The nanobody covers a surface of the target, a DUF3253 domain-containing protein from Alphaproteobacteria, formed by two helices near the N-terminus and the loops that follow them. Alanines and leucines on this surface lie among charged side chains, mostly acidic. All structures here are computed, and every effect on binding comes from a calculation on the modelled interface rather than from an experiment.

Target sequence: MDDVTLKELMLEALEKAGGSSLSPSEFGRAAGGDPSGPKPAWRALLRQIERVAIVLESEGVLVALRKGKPVPISEAKGVIRYGPPPRV

Starting nanobody sequence: EVQLVESGGGVVQPGGSLRLSCAASGSLFSISPIAWYRQAPGKQRELVALISSRGIINSADSVKGRFTISRVNAKDTVYLQMNSLRPEDTALYYCYMYVIRGGNSADYWGQGTLVTVSS

Predicted structure:
């Protein structure tokens, strides 16, 4: 799956989340990653999801969240989620 | 809640065609991506094709050019048109719906429909 297709699927998932955040696994499942089994298919998408998330962050349409607070993806450590930018 | 019911499986010769249908009950079909997965004996389940609510398609390379996924929201139904079938397409085919709604998500699986490609 190319990055353009994944980007479009991730944007659609963000829209359906209605302002809530999504985990990397939720993006993976929305893009066609099977959540089942010892090697879930969404794990293979994790690096691609992060790469596309960096692009979306640079475009101002996505922020990474750690413990509910925005952090730059480049500085994020530990468990992160993705959401829309805060409303101004 | 959502129930997914697959149909259209059967036995077909190599080179033949089948059309699978996945009917969804409940009101969440039009806002959810729908996918077809398949599992052959002794293999891990694999994505065949996904169609999003906006019509964005992600298909496995092994089926590109042969299988076409489509959806008809007025019927709450997703189709998989399978052409140029090969013995390696023999599998149990599952419908899958992944629902995101606000801060919640859920996945739903059908029970599967069997496709057998043999001479």
């Amino acid at each position: 799956m190319d990055d353009v297709t994944l980007k479009e699927l991730m944007l659609e998932a963000l829209e359906k989340a209605g302002g809530s955040s999504l985990s990397p696994s939720e993006f993976g499942r929305a893009a066609g990653g099977d959540p089942s089994g010892p090697k879930p298919a969404w794990r293979a998408l994790l690096r691609q999801i992060e790469r596309v998330a960096i692009v979306l962050e640079s475009e101002g349409v996505l922020v990474a969240l750690r413990k509910g607070k925005p952090v730059p993806i480049s500085e994020a450590k530990g468990v992160i989620r993705y959401g829309p930018p805060p409303r101004v | 809640e959502v129930q997914l019911v697959e149909s259209g499986g059967g036995v077909v010769q190599p080179g033949g065609s089948l059309r699978l249908s996945c009917a969804a009950s409940g009101s969440l079909f039009s806002i959810s991506p729908i996918a077809w997965y398949r599992q052959a004996p002794g293999k891990q389940r694999e994505l065949v094709a996904l169609i999003s609510s906006r019509g964005i398609i992600n298909s496995a390379d092994s089926v590109k050019g042969r299988f076409t996924i489509s959806r008809v929201n007025a019927k709450d139904t997703v189709y998989l048109q399978m052409n140029s079938l090969r013995p390696e397409d023999t599998a149990l085919y599952y419908c899958y719906m992944y629902v995101i709604r606000g801060g919640n998500s859920a996945d739903y699986w059908g029970q599967g429909t069997l496709v057998t490609v043999s001479s």

Residues are numbered sequentially along each chain, not by an antibody scheme, and mutations always refer to the binder. Initially, CDR2 lies against the target's first helix around L9 and E12, CDR3 reaches from K16 to E26 and R29 on the second helix, and framework residues meet the loop around D34. Each mutant is made from, and compared with, the best design so far, called the incumbent.

The double mutant I56R/Y98W is predicted to impair binding. In CDR2, I56 rests against the target's E8 and L9, whereas arginine forms a salt bridge with E8 and touches T5 but leaves L9. In CDR3, tryptophan keeps the tyrosine's contacts with the target's E26, R29 and A30, without the hydrogen bond to R29, and the binder's I100 loses the target's A13. The salt bridge apparently does not repay these losses, though neither mutation can be blamed individually.

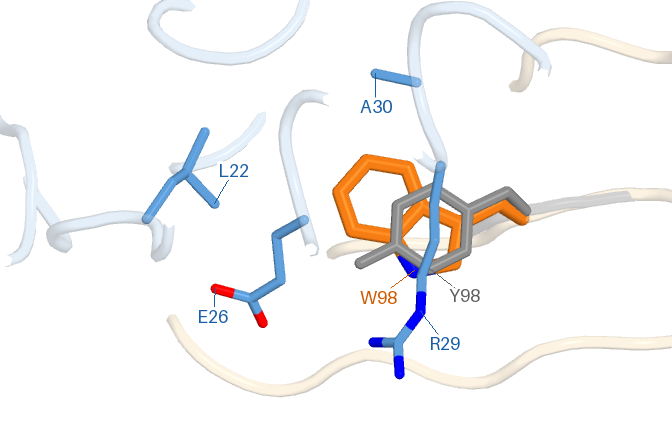
Y98W is shown with the old side chain in gray, the new one in orange and the target's L22, E26, R29 and A30 in blue. In every panel, a dashed line is a polar contact in that particular model; some don't hold up in repeat predictions, and the text doesn't count them.

With I34M, in CDR1, the modelled interface improves, and this mutant becomes the incumbent. Neither residue makes steady contact with the target, and the only change at the interface is that framework Y37 loses a hydrogen bond to the backbone of the target's D34. The contacts do not explain the gain, which may arise within the nanobody.

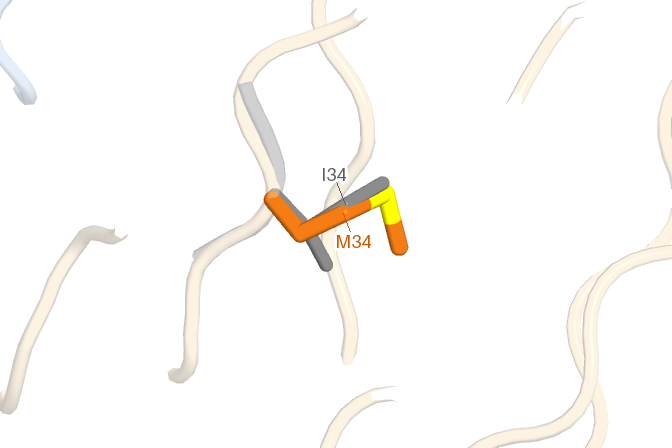
I34M is shown with no target residue near enough to be drawn.

N58H comes out behind in the prediction. This CDR2 asparagine touches the target's M1 and hydrogen-bonds to the backbone of A31, and histidine retains only the M1 contact. Its ring probably cannot place a polar atom where the amide did.

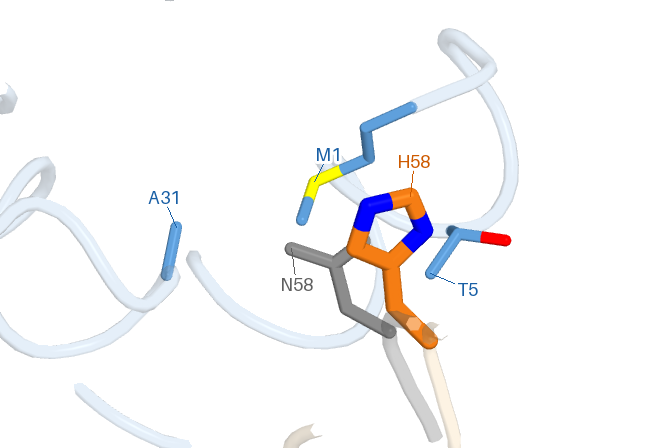
N58H is shown beside the target's M1, T5 and A31.

Predicted affinity is higher with P33V, which is carried forward. Proline and valine at this CDR1 position both merely graze the target's A30, but the binder's S53 gains a hydrogen bond to the target's K16. Releasing the proline's constraint on the backbone may let the neighboring loops settle differently.

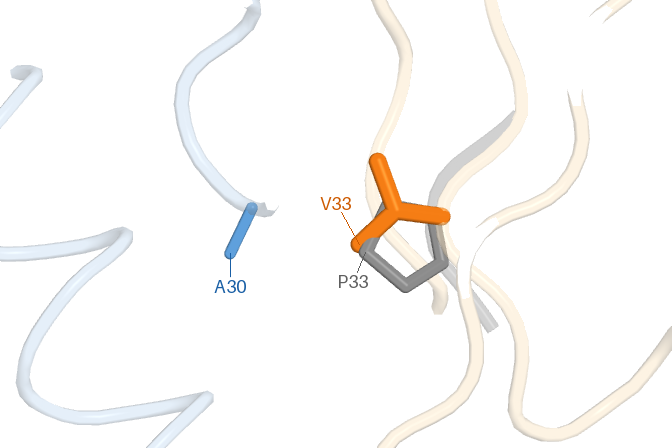
P33V is shown next to the target's A30.

The modelled interface deteriorates with S52G/S53T. Both CDR2 serines hydrogen-bond to the target's E12, and S53 also bonds to K16. Glycine only brushes L9 and E12, while threonine keeps a backbone bond to E12 and simply leans on K16. Despite some new contacts elsewhere, the backbone bonds from CDR3 residues G102 and G103 to the target's K16 and S20 also disappear. A carboxylate is well served by hydroxyl donors, so losing those bonds to E12 plausibly contributes.

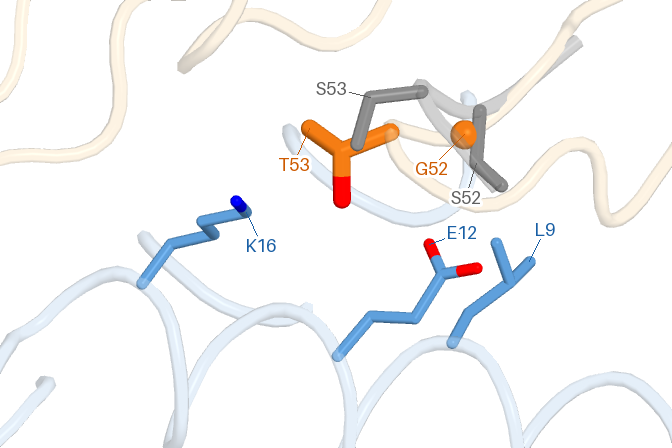
S52G and S53T are shown with the target's L9, E12 and K16.

S53Y/D107L leaves predicted affinity essentially unchanged, and the incumbent stays. Tyrosine gives up the serine's hydrogen bonds, lying instead against the target's E12 and K16 and bonding to E15. In CDR3, D107 has only marginal contact with the target's R29 and P35 in this incumbent, and leucine scarcely reaches R29. Elsewhere the binder gains contacts through I31, Y37 and Q44 and loses others through L47 and N58, so gains and losses may cancel.

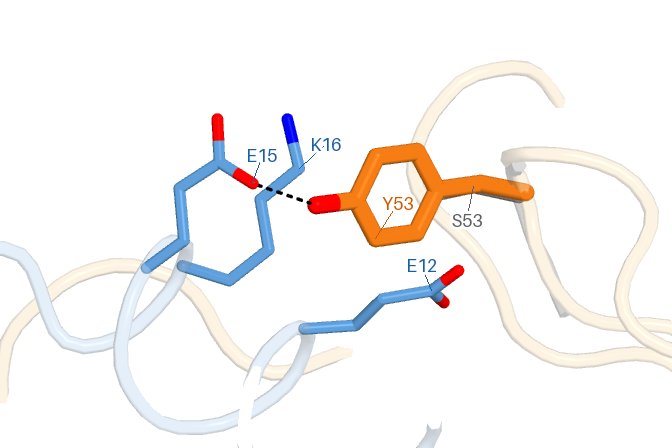
S53Y is shown alongside the target's E12, E15 and K16.

R54G/N104S is computed to be favorable and becomes the incumbent. The CDR2 arginine lies against the target's E12 and forms a salt bridge with E15, whereas glycine hydrogen-bonds to E12 through its backbone. Position 104, in CDR3, has no steady target contact before or after. Framework Q44 picks up the target's P38, while Y37 and W109 no longer lean on D34, and S53 loses its bond to K16. Glycine's flexibility may let the loop wrap around E12, but the two mutations are not tested separately.

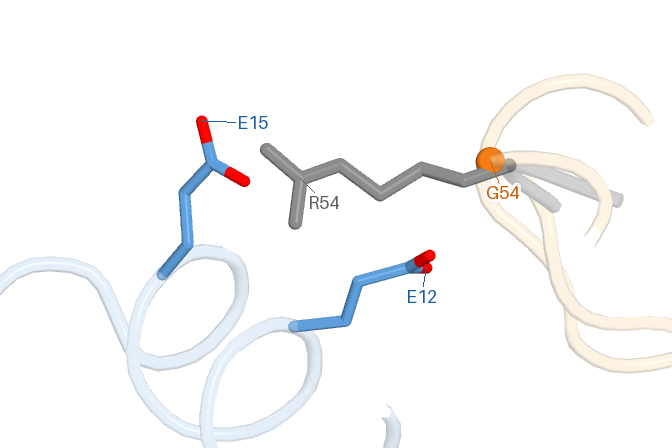
R54G is shown with the target's E12 and E15.

Predicted affinity is much lower for Y98W/S105L. Tryptophan touches the same target residues as tyrosine, but leucine replaces the hydrogen bond from S105 to the target's E26 with simple contact. The binder's N58 and G102 also lose their bonds to the target's backbone. A greasy side chain against a carboxylate and a larger ring nearby could both displace CDR3.

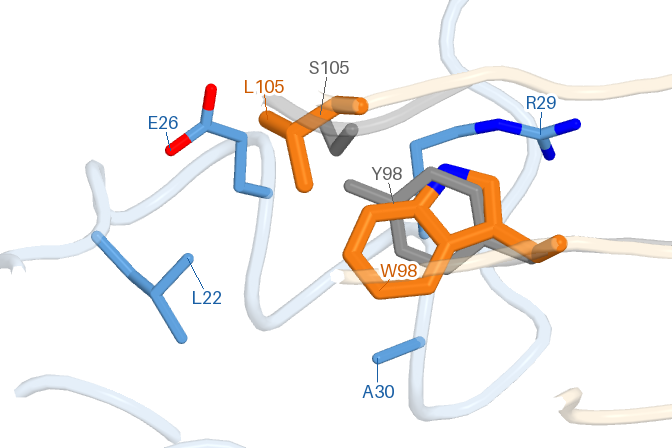
Y98W and S105L are shown among the target's L22, E26, R29 and A30.

Y96E/Y98F makes no appreciable difference to the prediction and is not retained. Y96, at the base of CDR3, only skims the target's R29, and glutamate finds no steady partner. Phenylalanine stays against R29 and A30 but loses E26, and the binder's N58 loses its bond to A31. The hydroxyl of Y98 thus seems dispensable in this combination.

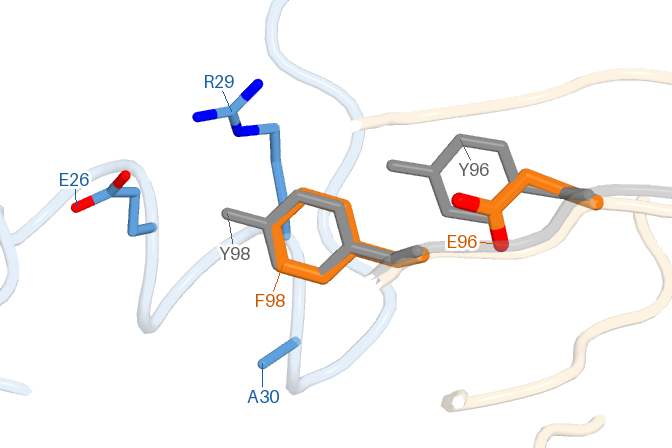
Y96E and Y98F are shown with the target's E26, R29 and A30.

L50P is computed to be strongly unfavorable. This CDR2 leucine spans the target's L9 and A31, a hydrophobic patch between the helices, whereas proline touches only G32. The binder's S53 and N58 lose their bonds to E12 and A31. Proline is too short to cover the patch and, lacking a backbone NH, probably also distorts the strand leading into the loop.

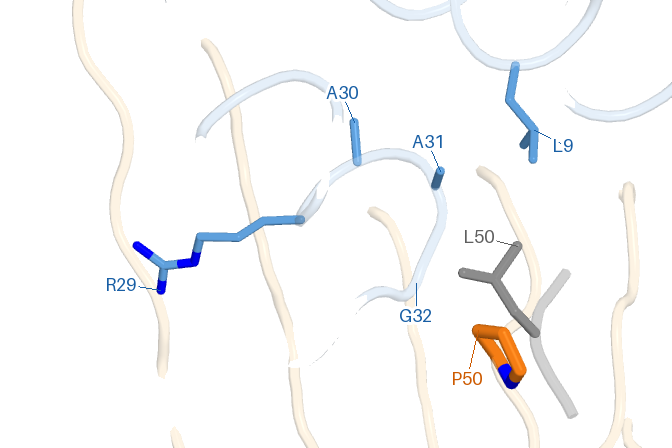
L50P is shown with the target's L9, R29, A30, A31 and G32.

With I100Y the modelled interface deteriorates sharply. The CDR3 isoleucine nestles among the target's A13, K16, A17 and L22. Tyrosine keeps A17 and L22 but leaves A13 and K16, extending toward S20 and E26 and bonding to the backbone of S21. The bonds from the binder's G102 to K16 and from S53 to E12 are lost. The site appears to fit a compact aliphatic group better than a long aromatic one.

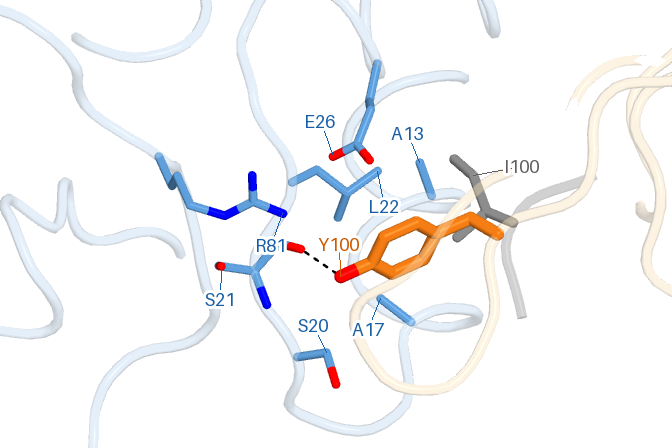
I100Y is shown amid target residues including A13, A17, S20, S21, L22 and E26.

S53T/I56T falls far behind in the prediction. T53 rests on the target's K16 instead of bonding to E12, while T56 gains a bond to E12 and keeps L9 but loses E8. The binder's G54 and G102 lose their backbone bonds to E12 and K16. The new hydroxyl at 56 seems a poor substitute for the original arrangement around E12, although the share of each threonine is unknown.

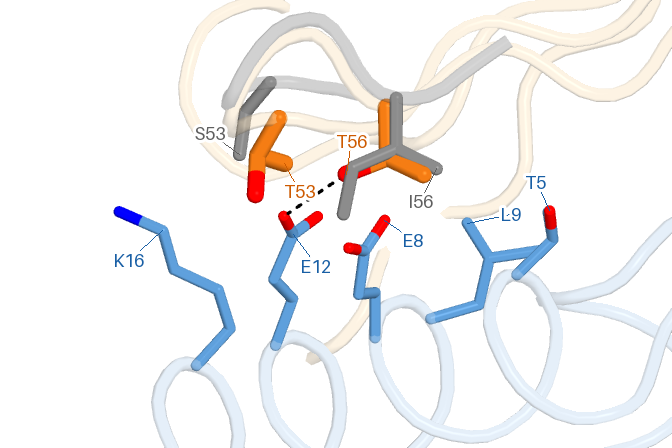
S53T and I56T are shown with the target's T5, E8, L9, E12 and K16.

S52D is predicted to impair binding severely. The serine hydrogen-bonds to the target's E12, but the mutant yields no reliable model of the complex, so its contacts are unknown. Repulsion between adjacent carboxylates is a likely cause.

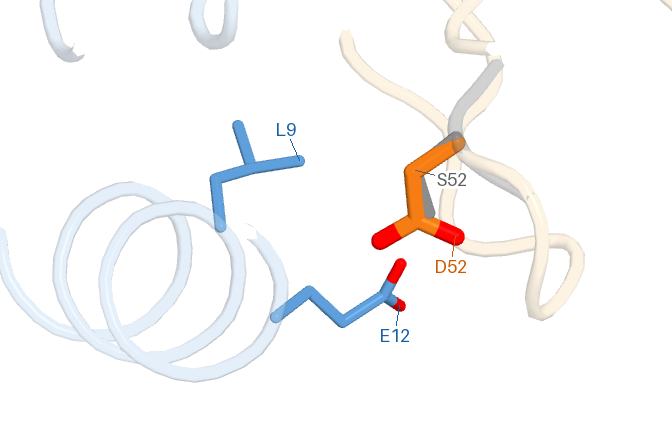
S52D is laid onto the incumbent's pose, near the target's L9 and E12.

M34L comes out level with the incumbent, so methionine is kept. Neither residue steadily contacts the target, and this CDR1 position seems to accept either unbranched methionine or leucine, which branches farther from the backbone than the original isoleucine.

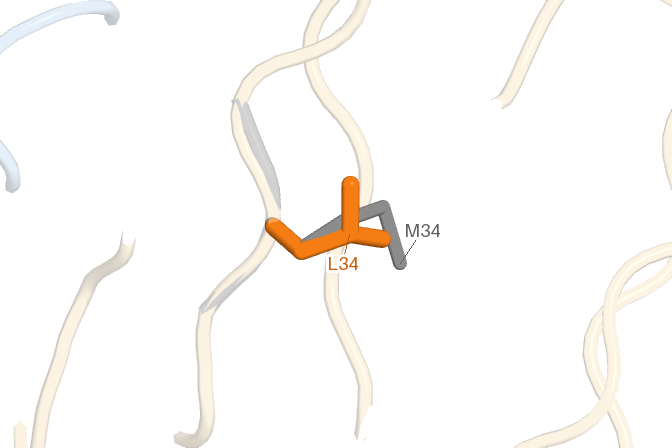
M34L is shown without target residues, none being close enough to draw.

S52F is computed to be highly unfavorable, and no dependable binding pose emerges. Phenylalanine cannot reproduce the serine's bond to the target's E12 and probably has too little room there. Together with the aspartate result, this suggests a need for a small, uncharged residue.

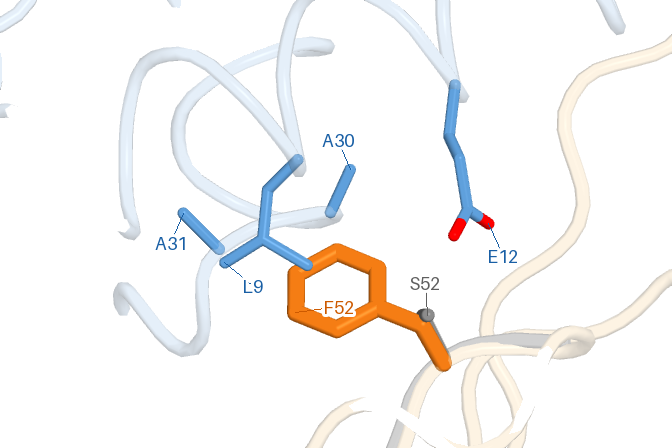
S52F is superimposed on the incumbent's pose, with the target's L9, E12, A30 and A31.

Predicted affinity is lower with S53N. Asparagine trades the serine's bond to the target's E12 for a bond to, and contact with, K16. This appears to be a poor exchange. Size alone is an unlikely explanation, since tyrosine, which reached E15 while still touching E12, was tolerated in an earlier double mutant.

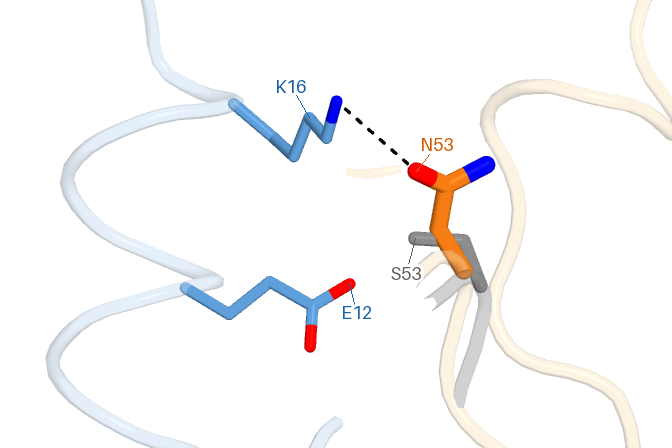
S53N is shown with the target's E12 and K16.

G103Q has little effect on the modelled interface and is not adopted. The CDR3 glycine bonds to the target's S20 through its backbone, whereas glutamine makes only glancing contact with it. That bond appears to matter little by itself.

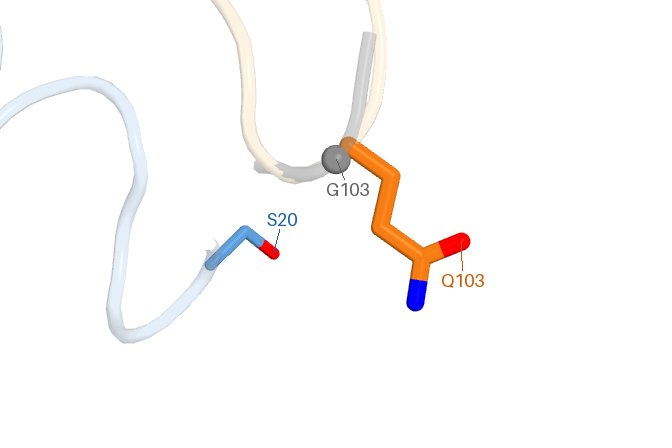
G103Q is shown beside the target's S20.

The best design overall carries P33V/I34M/R54G/N104S. It comes out far ahead of the starting nanobody in the prediction, and its interface is modelled with confidence.

Final sequence: EVQLVESGGGVVQPGGSLRLSCAASGSLFSISVMAWYRQAPGKQRELVALISSGGIINSADSVKGRFTISRVNAKDTVYLQMNSLRPEDTALYYCYMYVIRGGSSADYWGQGTLVTVSS

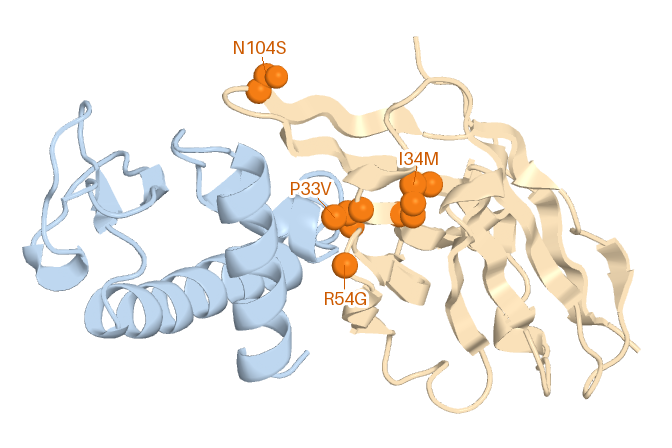
The final complex is shown with the target in pale blue, the binder in pale orange and the side chains that differ from the start as orange spheres.

On this target, the predictions favor small, neutral hydrogen-bond donors around E12, supplied by the binder's S52, S53 and the backbone of G54. They also favor aliphatic side chains on the hydrophobic patches, with L50 over the target's L9 and A31, I56 beside L9, and I100 among A13, A17 and L22. The binder's position 98 takes tyrosine or, in the one combination tried, phenylalanine against R29 and A30. Its S105 bonds to E26, N58 is preferred to histidine beside A31, and G102 makes a backbone bond to K16 that several unfavorable mutants lose. At the edges, the binder's R45 and D107 pair with the target's D34 and R29, and Y37 bonds to the backbone of G32 and G33. Away from close contact, valine at 33 and methionine or leucine at 34 are preferred to the starting residues.

The predictions argue against an acidic or bulky residue at 52, asparagine at 53, proline at 50 and tyrosine at 100. Tryptophan at 98, leucine at 105, threonine at 53, glycine at 52 and polar replacements at 56 are also suspect, though each appears only in double mutants. Salt bridges along the target's first helix are a poor guide, since the mutant that gains one with E8 falls behind in the prediction and the one that gives up its pairing with E15 comes out ahead.